# Design review: an antibody Fv against an aminoacyl-tRNA synthetase anticodon-binding domain

The starting design was an antibody Fv set against a largely helical face of a class I aminoacyl-tRNA synthetase anticodon-binding domain-containing protein from Pseudomonadota. All structures here were modeled, and the binding outcomes were predicted from them, not measured.

Target sequence: MVLSCDSLFADKINYDEASAGKFLKNEIISPLEDVVDSLRESDWNQESISEALKSVCEKHEIGFGKIGQPIRIAVTGGTQSPSIDQTLILLDQETVVDRIDAAIEYIKENSNEET

Starting design: VH: EVQLQQSGPELVKPGASVKMSCKASGYTFSDYEMHWVKQKPGQGLEWIGYIDLYEGTIKYNEKFKGKATLTSDKSSSTAYMELSSLTSEDSAVYYCARWLSLQYWGQGTLVTVSA VL: DIVMTQSPATLSVTPGDRVSLSCRASQSVRNLLHWYRQKSHESPRLLIKYASTLESGIPSRFSGSGSGSDFTLSINSVEPEDVGVYYCQNSRGGKFTFGSGTKLEIK

A model of the two together, with the target as the first chain:
């Protein structure tokens, strides 16, 4: 019995290619890895999520705008959604973490192909 | 270097409104939050609210809802605060400060409300 | 709302003294606590972020400690230039609040 390729991608987010090319860059990998770690430990409400994301921004000395679009693309596939904290609480914590992890792997794979 | 340049002092009558500005330079304006802080003469610091420049979210200290209105103009990298229905209790210096950790502050705008 | 209580209100010291300023939160703010100094006729200046991290350019005589609801700013040898008002500020949640301040004076 052969499983189709579609079943392997059932939980994957399809990225808008223009947005992914613009925002899913090597420079954001380390911040996104810290986002994953912080969100795993966060209470799942808007206040705690916002605090976790801002803490990552402080650690990396970057503005929130630098992680906002990458996270939105990771969890929705595009750049159109409510605020990040409102968008993330619509999903399970585990789903959000898994989708951000998948975006990190996407960046790593595309970086290698460009080299 | 990051700079926040605030508009000059205002002398206004009770019941009027005043709108002050905070012009930012030296960083990507749209990636950060701009906070506003009140200080009455000889008194402490009181947080008014912020506007995030990456998603346009505005949050107010409950005490200042209806008193303060925060806006921005991304094309000029300028944040604004309007104070309405002025009373003598509004006589203060008003600071803008950029998050992260309110690391950068404007020089303050003095508002004097007198009959 | 989280209330930040600072003590003492005023502290008069001699240069060279070691001093500690207290900040107490009405509920836990974890490590989301920051310290500022405001000199006369100046804007506030960030000294310590996240309870204990010294801001770049701030002299090493300043240090911060604590977590949860009890925080301390320490100056291990006060200098005349340290005169001013010291504020703690929490950044937890949607409400950002400053303490009432501690005024540091030189005798």
């Amino acid at each position: 019995m052969v499983l189709s390729c579609d079943s392997l991608f059932a939980d994957k987010i399809n990225y808008d290619e223009a947005s992914a090319g613009k925002f899913l860059k090597n420079e954001i990998i380390s911040p996104l890895e810290d986002v994953v770690d912080s969100l795993r430990e966060s209470d799942w409400n808007q206040e705690s999520i916002s605090e976790a994301l801002k803490s990552v921004c402080e650690k990396h000395e970057i503005g929130f705008g630098k992680i906002g679009q990458p996270i939105r693309i990771a969890v929705t596939g595009g750049t159109q959604s409510p605020s990040i904290d409102q968008t993330l609480i619509l999903l399970d914590q585990e789903t959000v973490v898994d989708r951000i992890d998948a975006a990190i792997e996407y960046i790593k794979e595309n970086s290698n192909e460009e080299t | 270097e990051v700079q926040l340049q605030q508009s000059g002092p205002e002398l206004v009558k009770p019941g009027a409104s005043v709108k002050m500005s905070c012009k930012a330079s030296g960083y990507t304006f749209s990636d950060y939050e701009m906070h506003w802080v009140k200080q009455k003469p000889g008194q402490g610091l009181e947080w008014i609210g912020y506007i995030d420049l990456y998603e346009g979210t505005i949050k107010y200290n409950e005490k200042f809802k209806g008193k303060a209105t925060l806006t921005s103009d991304k094309s000029s990298s300028t944040a604004y605060m309007e104070l309405s229905s002025l009373t003598s209790e509004d006589s203060a210096v008003y600071y803008c400060a950029r998050w992260l950790s309110l690391q950068y502050w404007g020089q303050g705008t003095l508002v004097t409300v007198s009959a | 709302d989280i209330v930040m209580t600072q003590s003492p209100a005023t502290l008069s010291v001699t240069p060279g003294d070691r001093v500690s300023l207290s900040c107490r939160a009405s509920q836990s703010v974890r490590n989301l606590l920051h310290w500022y100094r405001q000199k006369s006729h100046e804007s506030p200046r960030l000294l310590i972020k996240y309870a204990s991290t010294l801001e770049s350019g701030i002299p090493s005589r300043f240090s911060g400690s604590g977590s949860g609801s009890d925080f301390t700013l320490s100056i291990n040898s006060v200098e005349p230039e340290d005169v001013g008002v010291y504020y703690c500020q929490n950044s937890r949640g949607g409400k950002f609040t400053f303490g009432s301040g501690t005024k540091l004076e030189i005798k």

Numbering runs sequentially along each chain, without an antibody scheme. At the center of the site, heavy-chain L100 and S101 and light-chain K49 and Y50 surrounded target E58, while heavy-chain E33 and W99 met target K54. On one side, light-chain R30, L32 and G93 engaged target E51. On the other, heavy-chain D31, Y32 and Y54 lay along target I62 to G65, and heavy-chain E55 paired with target R72.

## 1. Heavy-chain 101

The mutation was S to E at heavy-chain position 101, in CDR-H3, where serine hydrogen-bonded to target E58. The result was a large predicted loss, and the starting design remained the parent sequence. No reliable bound arrangement emerged, probably because the new carboxylate repelled E58.

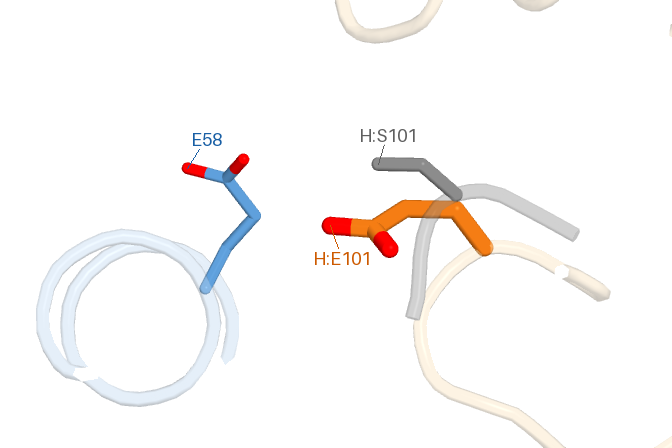
Heavy-chain S (gray) to E (orange) at position 101, with target E58 in blue. Dashes in these pictures mark polar contacts in a single prediction; the description keeps to bonds found in a majority of the models.

## 2. Light-chain 93 and 94

This variant combined G to K at position 93 and G to Y at position 94 in light-chain CDR-L3. The G93 backbone hydrogen-bonded to target E47 and E51, while G94 had no lasting contact. It was a far poorer predicted binder and could not be placed with confidence. Replacing both glycines may have crowded or stiffened the loop.

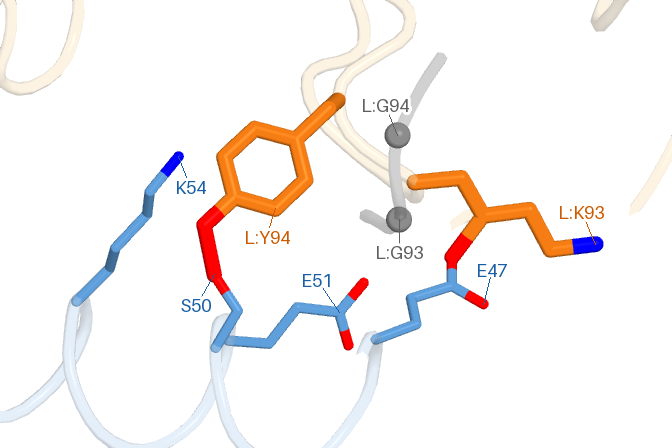
Light-chain G to K at position 93 and G to Y at position 94, with target E47, S50, E51 and K54.

## 3. Light-chain 94

G to L at light-chain position 94 replaced only the glycine that lacked a target partner. This variant was expected to be a stronger binder and became the parent sequence.

Leucine rested against target S50 and E51, probably covering helix surface that glycine could not reach. New heavy-chain contacts also appeared: E55 against target F64, a K59 salt bridge to target E47, and an S101 backbone hydrogen bond to target E58.

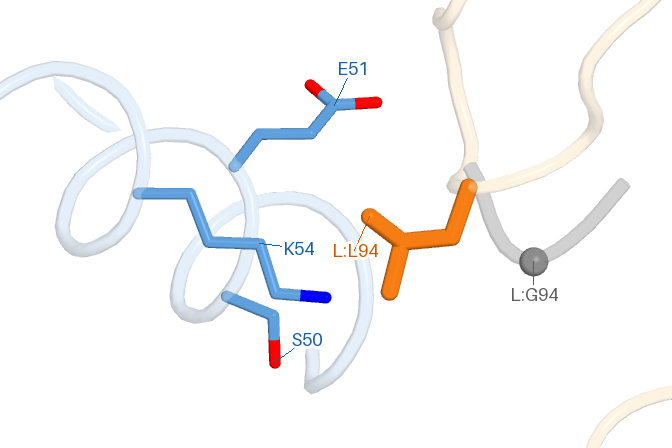
Light-chain G to L at position 94, with target S50, E51 and K54.

## 4. Heavy-chain 101

S to E at heavy-chain position 101 was tried on the new parent sequence, where serine held target E58 through both backbone and side chain. A large predicted loss followed, again without a dependable complex. Light-chain L94 apparently could not offset the likely charge repulsion.

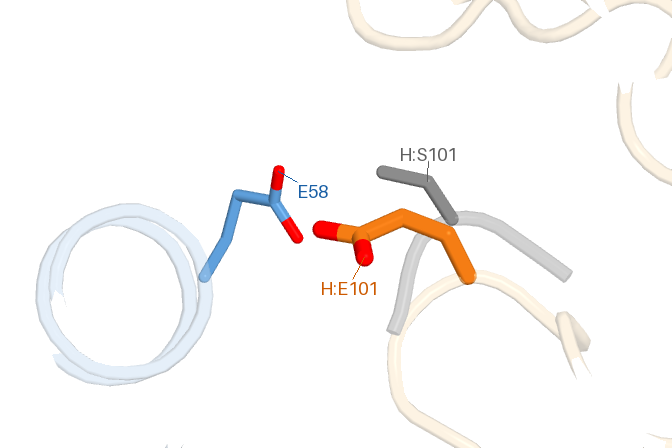
Heavy-chain S to E at position 101, with target E58.

## 5. Heavy-chain 59

K to R at heavy-chain position 59 altered the CDR-H2 residue salt-bridged to target E47. Predicted binding was about the same, and the mutation was not kept. Arginine bridged to both target E47 and D85, but the added pairing brought no evident benefit.

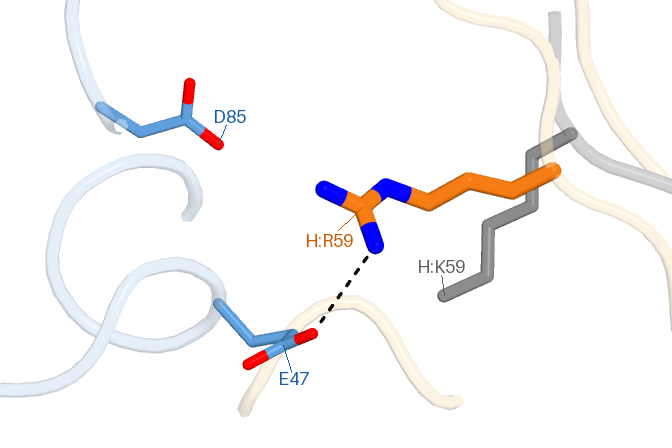
Heavy-chain K to R at position 59, with target E47 and D85.

## 6. Heavy-chain 101 and light-chain 32

S to E at heavy-chain position 101 came with L to R at light-chain position 32, in CDR-L1. The serine had bonded to target E58, and the leucine had leaned on target E51. The variant was expected to be a much weaker binder. Its placement was uncertain, and since the glutamate had done the same alone, little could be learned about the arginine.

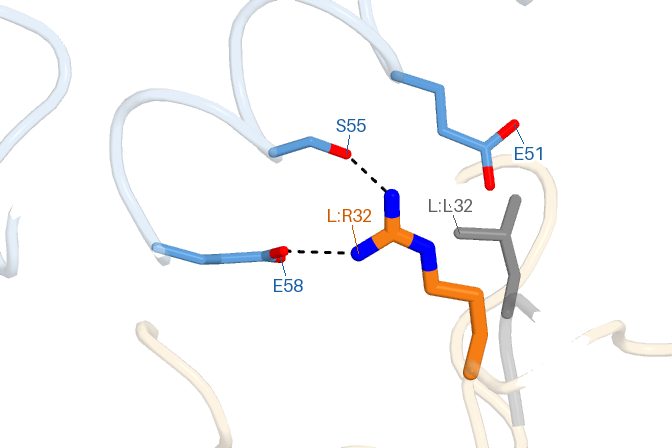
Light-chain L to R at position 32, with target E51, S55 and E58.

## 7. Heavy-chain 101 and light-chain 50

The mutations were S to A at heavy-chain position 101 and Y to W at light-chain position 50, in CDR-L2. Both old residues contacted target E58, and the tyrosine also touched target S55. Together they gave a large predicted loss.

Alanine made no persistent contact, although tryptophan packed against E58 and hydrogen-bonded to it. Contacts formed with target E61 and I62, while others with G63 and F64 disappeared. Losing the serine hydroxyl plausibly contributed, and the larger ring may have shifted the fit.

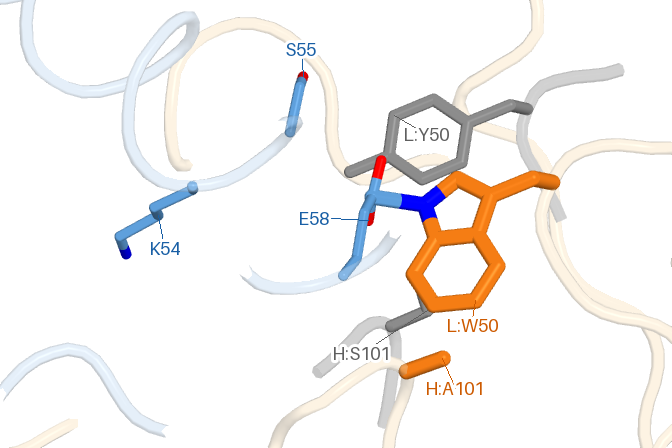
Light-chain Y to W at position 50 and heavy-chain S to A at position 101, with target K54, S55 and E58.

## 8. Heavy-chain 103

Q to R at heavy-chain position 103 changed a CDR-H3 residue with no regular target partner. The prediction was essentially unchanged, and glutamine stayed. Arginine did not engage the target either, which likely explained the indifference.

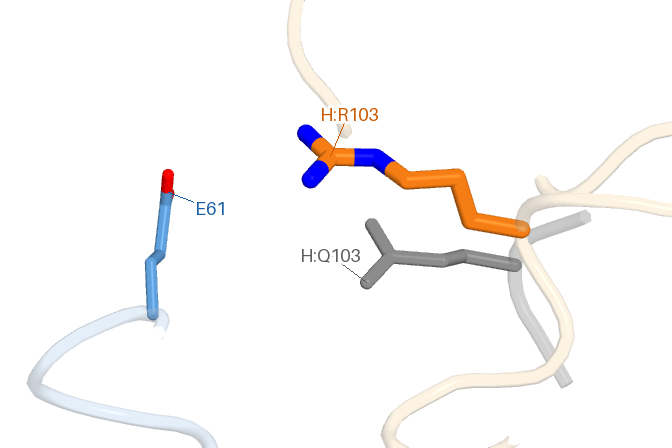
Heavy-chain Q to R at position 103, with target E61.

## 9. Heavy-chain 54 and 101

The heavy chain received Y to V at position 54 and S to G at position 101. The CDR-H2 tyrosine had covered target F64, G65 and G68, and the serine had held target E58. This was a far poorer predicted binder, with no trustworthy placement. Removing an aromatic surface and a hydroxyl together probably weakened separate parts of the interface.

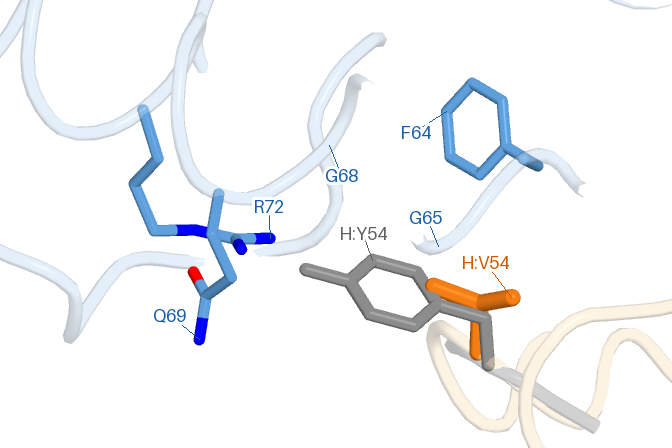
Heavy-chain Y to V at position 54, with target F64, G65, G68, Q69 and R72.

## 10. Light-chain 91 and 94

S to R at position 91 was paired with L to Q at position 94 in the light chain. The serine had only grazed target E51, while the leucine lay against target S50 and E51. Predicted binding held level, and neither mutation was carried forward.

R91 salt-bridged to target E51 and E58 and hydrogen-bonded to S55, while Q94 bonded to target S50. In the heavy chain, W99 gained a hydrogen bond to target E58 and Y54 engaged target Q69, but S101 released E58 and K59 released target E47. The new interactions seemed to replace old ones without net benefit.

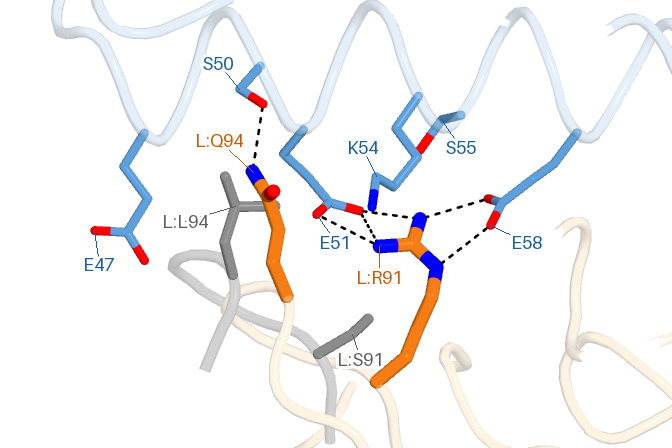
Light-chain S to R at position 91 and L to Q at position 94, with target E47, S50, E51, K54, S55 and E58.

## 11. Light-chain 94

L to H at light-chain position 94 replaced the leucine lying on target S50 and E51. The variant was expected to be a weaker binder. Histidine instead packed against and hydrogen-bonded to target K54, and heavy-chain K59 lost its bridge to target E47. Leucine's aliphatic shape probably suited this patch better than a polar ring.

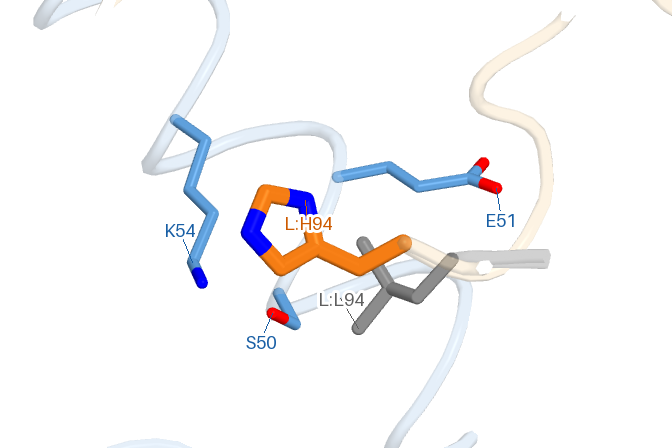
Light-chain L to H at position 94, with target S50, E51 and K54.

## 12. Heavy-chain 101

S to G at heavy-chain position 101 was made alone, at the serine bonded to target E58. It brought a predicted loss, milder than with glutamate. Glycine scarcely reached E58, and heavy-chain K59 let go of target E47. This suggested that removing the hydroxyl was costly and that introducing a like charge cost more.

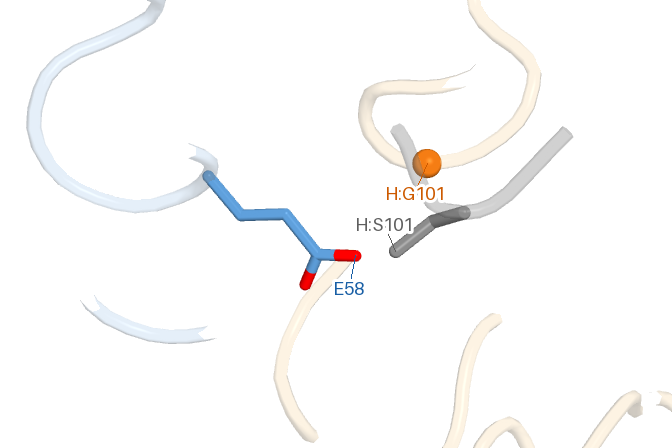
Heavy-chain S to G at position 101, with target E58.

## 13. Heavy-chain 33 and light-chain 93

E to I at heavy-chain position 33, in CDR-H1, accompanied G to T at light-chain position 93. The glutamate had salt-bridged to target K54, and the glycine backbone had bonded to target E51. The predicted loss was large.

Isoleucine still touched K54 but could not pair with its charge, while threonine kept the backbone bond. An uncompensated lysine or strain from a branched residue in the loop could have been responsible; neither mutation was tested alone.

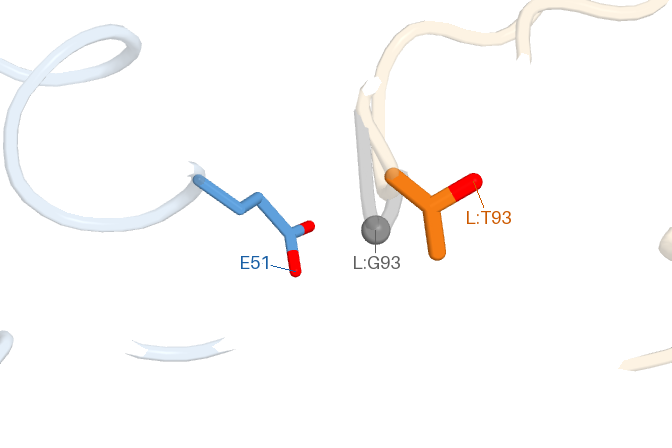
Light-chain G to T at position 93, with target E51 and the old binder laid onto the new pose.

## 14. Heavy-chain 31 and light-chain 49

This variant carried D to Q at heavy-chain position 31 and K to R at light-chain framework position 49. The aspartate touched target G63 and shared a backbone hydrogen bond with target F64; the lysine by now only brushed target E58. No clear predicted change resulted, and the parent sequence stood.

Glutamine kept those contacts and added a bond to the target G65 backbone, while arginine remained peripheral. Reliance on main-chain bonding may explain why glutamine was tolerated.

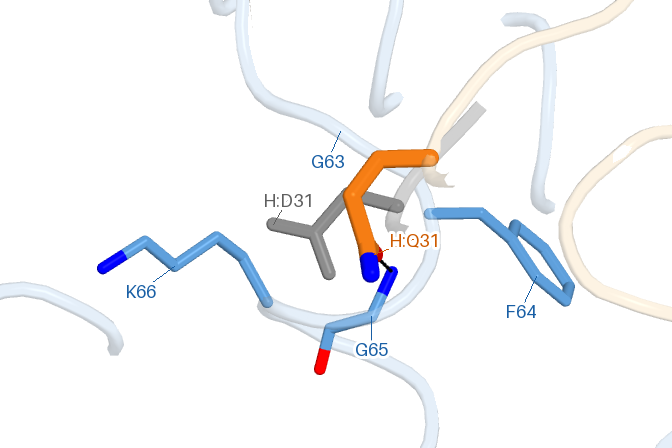
Heavy-chain D to Q at position 31, with target G63, F64, G65 and K66.

## 15. Light-chain 30 and 93

The light chain took R to L at position 30 and G to D at position 93. Both old residues engaged target E51, through a salt bridge and a backbone bond respectively. The variant was expected to be a much weaker binder.

Leucine lost touch with the target, and aspartate kept the backbone bond but put negative charge beside E51. Heavy-chain K59 also lost target E47. Both mutations likely worsened the charge match with this acidic helix.

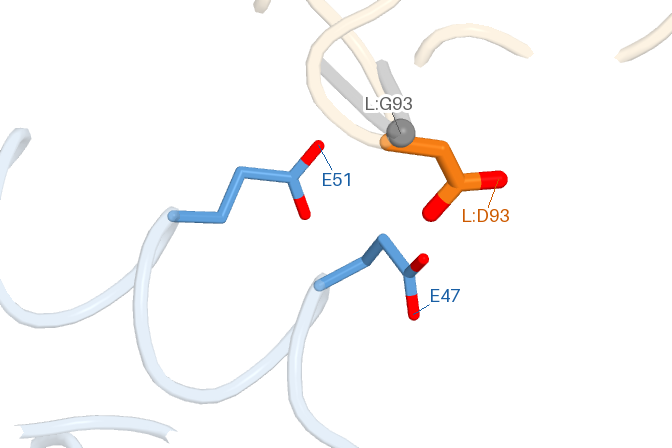
Light-chain G to D at position 93, with target E47 and E51.

## 16. Light-chain 93

G to H at light-chain position 93 changed only the glycine whose backbone bonded to target E51. It was a comparable predicted binder and was not retained. Histidine preserved the bond, suggesting that glycine itself was not essential here.

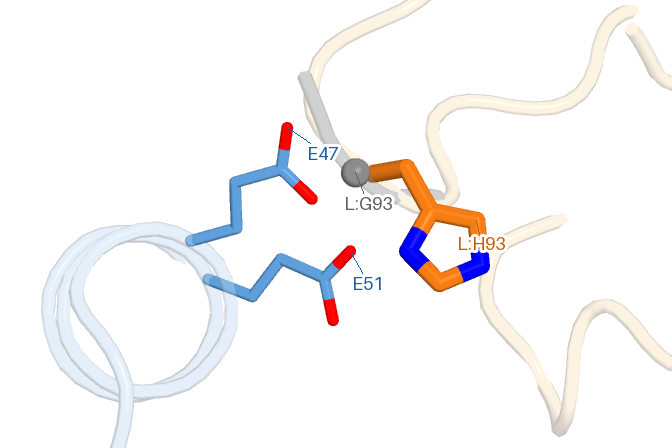
Light-chain G to H at position 93, with target E47 and E51.

## 17. Heavy-chain 31 and light-chain 93

D to K at heavy-chain position 31 was combined with G to N at light-chain position 93. The aspartate had contacted target G63 and F64, and the glycine target E51. A predicted loss resulted.

Lysine kept the backbone bond to F64 but left G63, and asparagine traded the E51 backbone bond for a hydrogen bond to target S48. Either change could have accounted for the decline.

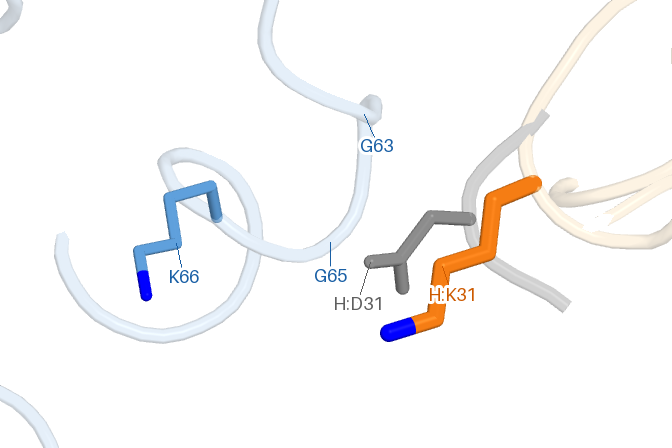
Heavy-chain D to K at position 31, with target G63, G65 and K66.

## 18. Heavy-chain 32 and light-chain 32

Y to V at heavy-chain position 32 came with L to R at light-chain position 32. The tyrosine had rested on target I62 and G63 and bonded to the G63 backbone; the leucine had touched target E51. The pair gave a predicted gain and was carried forward.

Arginine kept the packing against E51 and added a salt bridge, while valine barely reached G63. Heavy-chain L100 gained contact with E51, and heavy-chain E33 lost its bridge to target K54. The new charge pair was a plausible contributor, but its effect could not be separated from that of the valine.

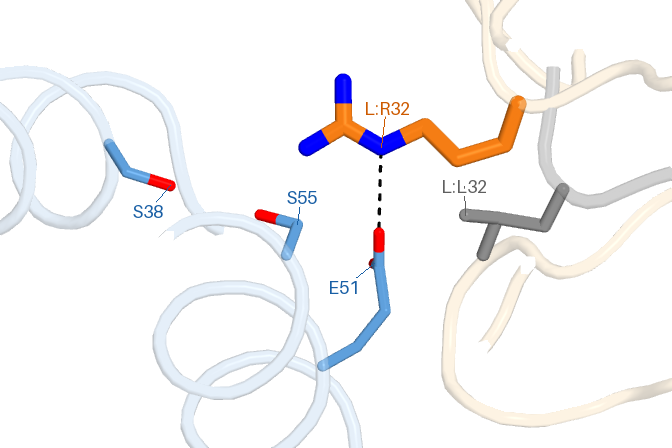
Light-chain L to R at position 32, with target S38, E51 and S55.

## The best design

Variant 18 was the best overall and a better predicted binder than the start, with moderate confidence in its modeled interface. It carried Y to V at heavy-chain position 32, L to R at light-chain position 32 and G to L at light-chain position 94.

Final design: VH: EVQLQQSGPELVKPGASVKMSCKASGYTFSDVEMHWVKQKPGQGLEWIGYIDLYEGTIKYNEKFKGKATLTSDKSSSTAYMELSSLTSEDSAVYYCARWLSLQYWGQGTLVTVSA VL: DIVMTQSPATLSVTPGDRVSLSCRASQSVRNRLHWYRQKSHESPRLLIKYASTLESGIPSRFSGSGSGSDFTLSINSVEPEDVGVYYCQNSRGLKFTFGSGTKLEIK

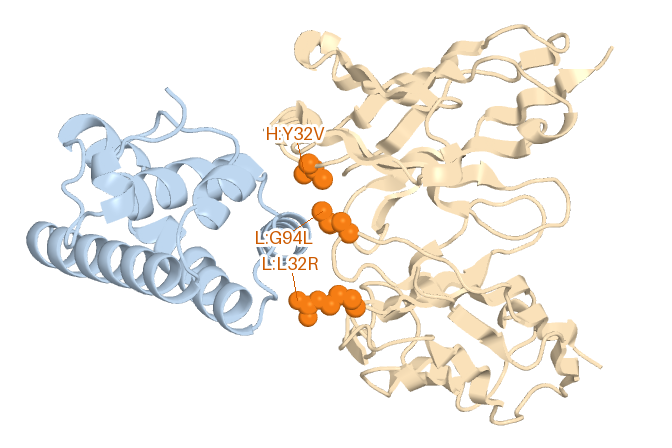
The final complex, with the target pale blue, the binder pale orange and side chains that differ from the start as orange spheres.

## What this target wants from a binder

The predictions favored hydrogen-bond donors around target E58, especially a small serine at heavy-chain 101. In the final model it was supported by light-chain Y50 and by packing from heavy-chain W99 and L100 along the helix. Near target E51, they favored leucine at light-chain 94, an intact backbone bond from light-chain 93, and basic neighbors. Light-chain R32 paired with E51, while light-chain R30 and R92 ended up bridging to target D43.

Across the site, the best design kept aromatic heavy-chain Y54 against target F64 and G65, and acidic heavy-chain E55 against target R72. Target K54 also had an acidic partner, initially heavy-chain E33 and finally heavy-chain D52. None of these positions was tested in isolation.

The predictions disfavored glutamate or glycine at heavy-chain 101 and histidine in place of light-chain L94. Paired mutations also cautioned against making the light chain more negative near target E51. Extra polar contacts alone did not ensure a predicted gain, particularly when they displaced existing ones.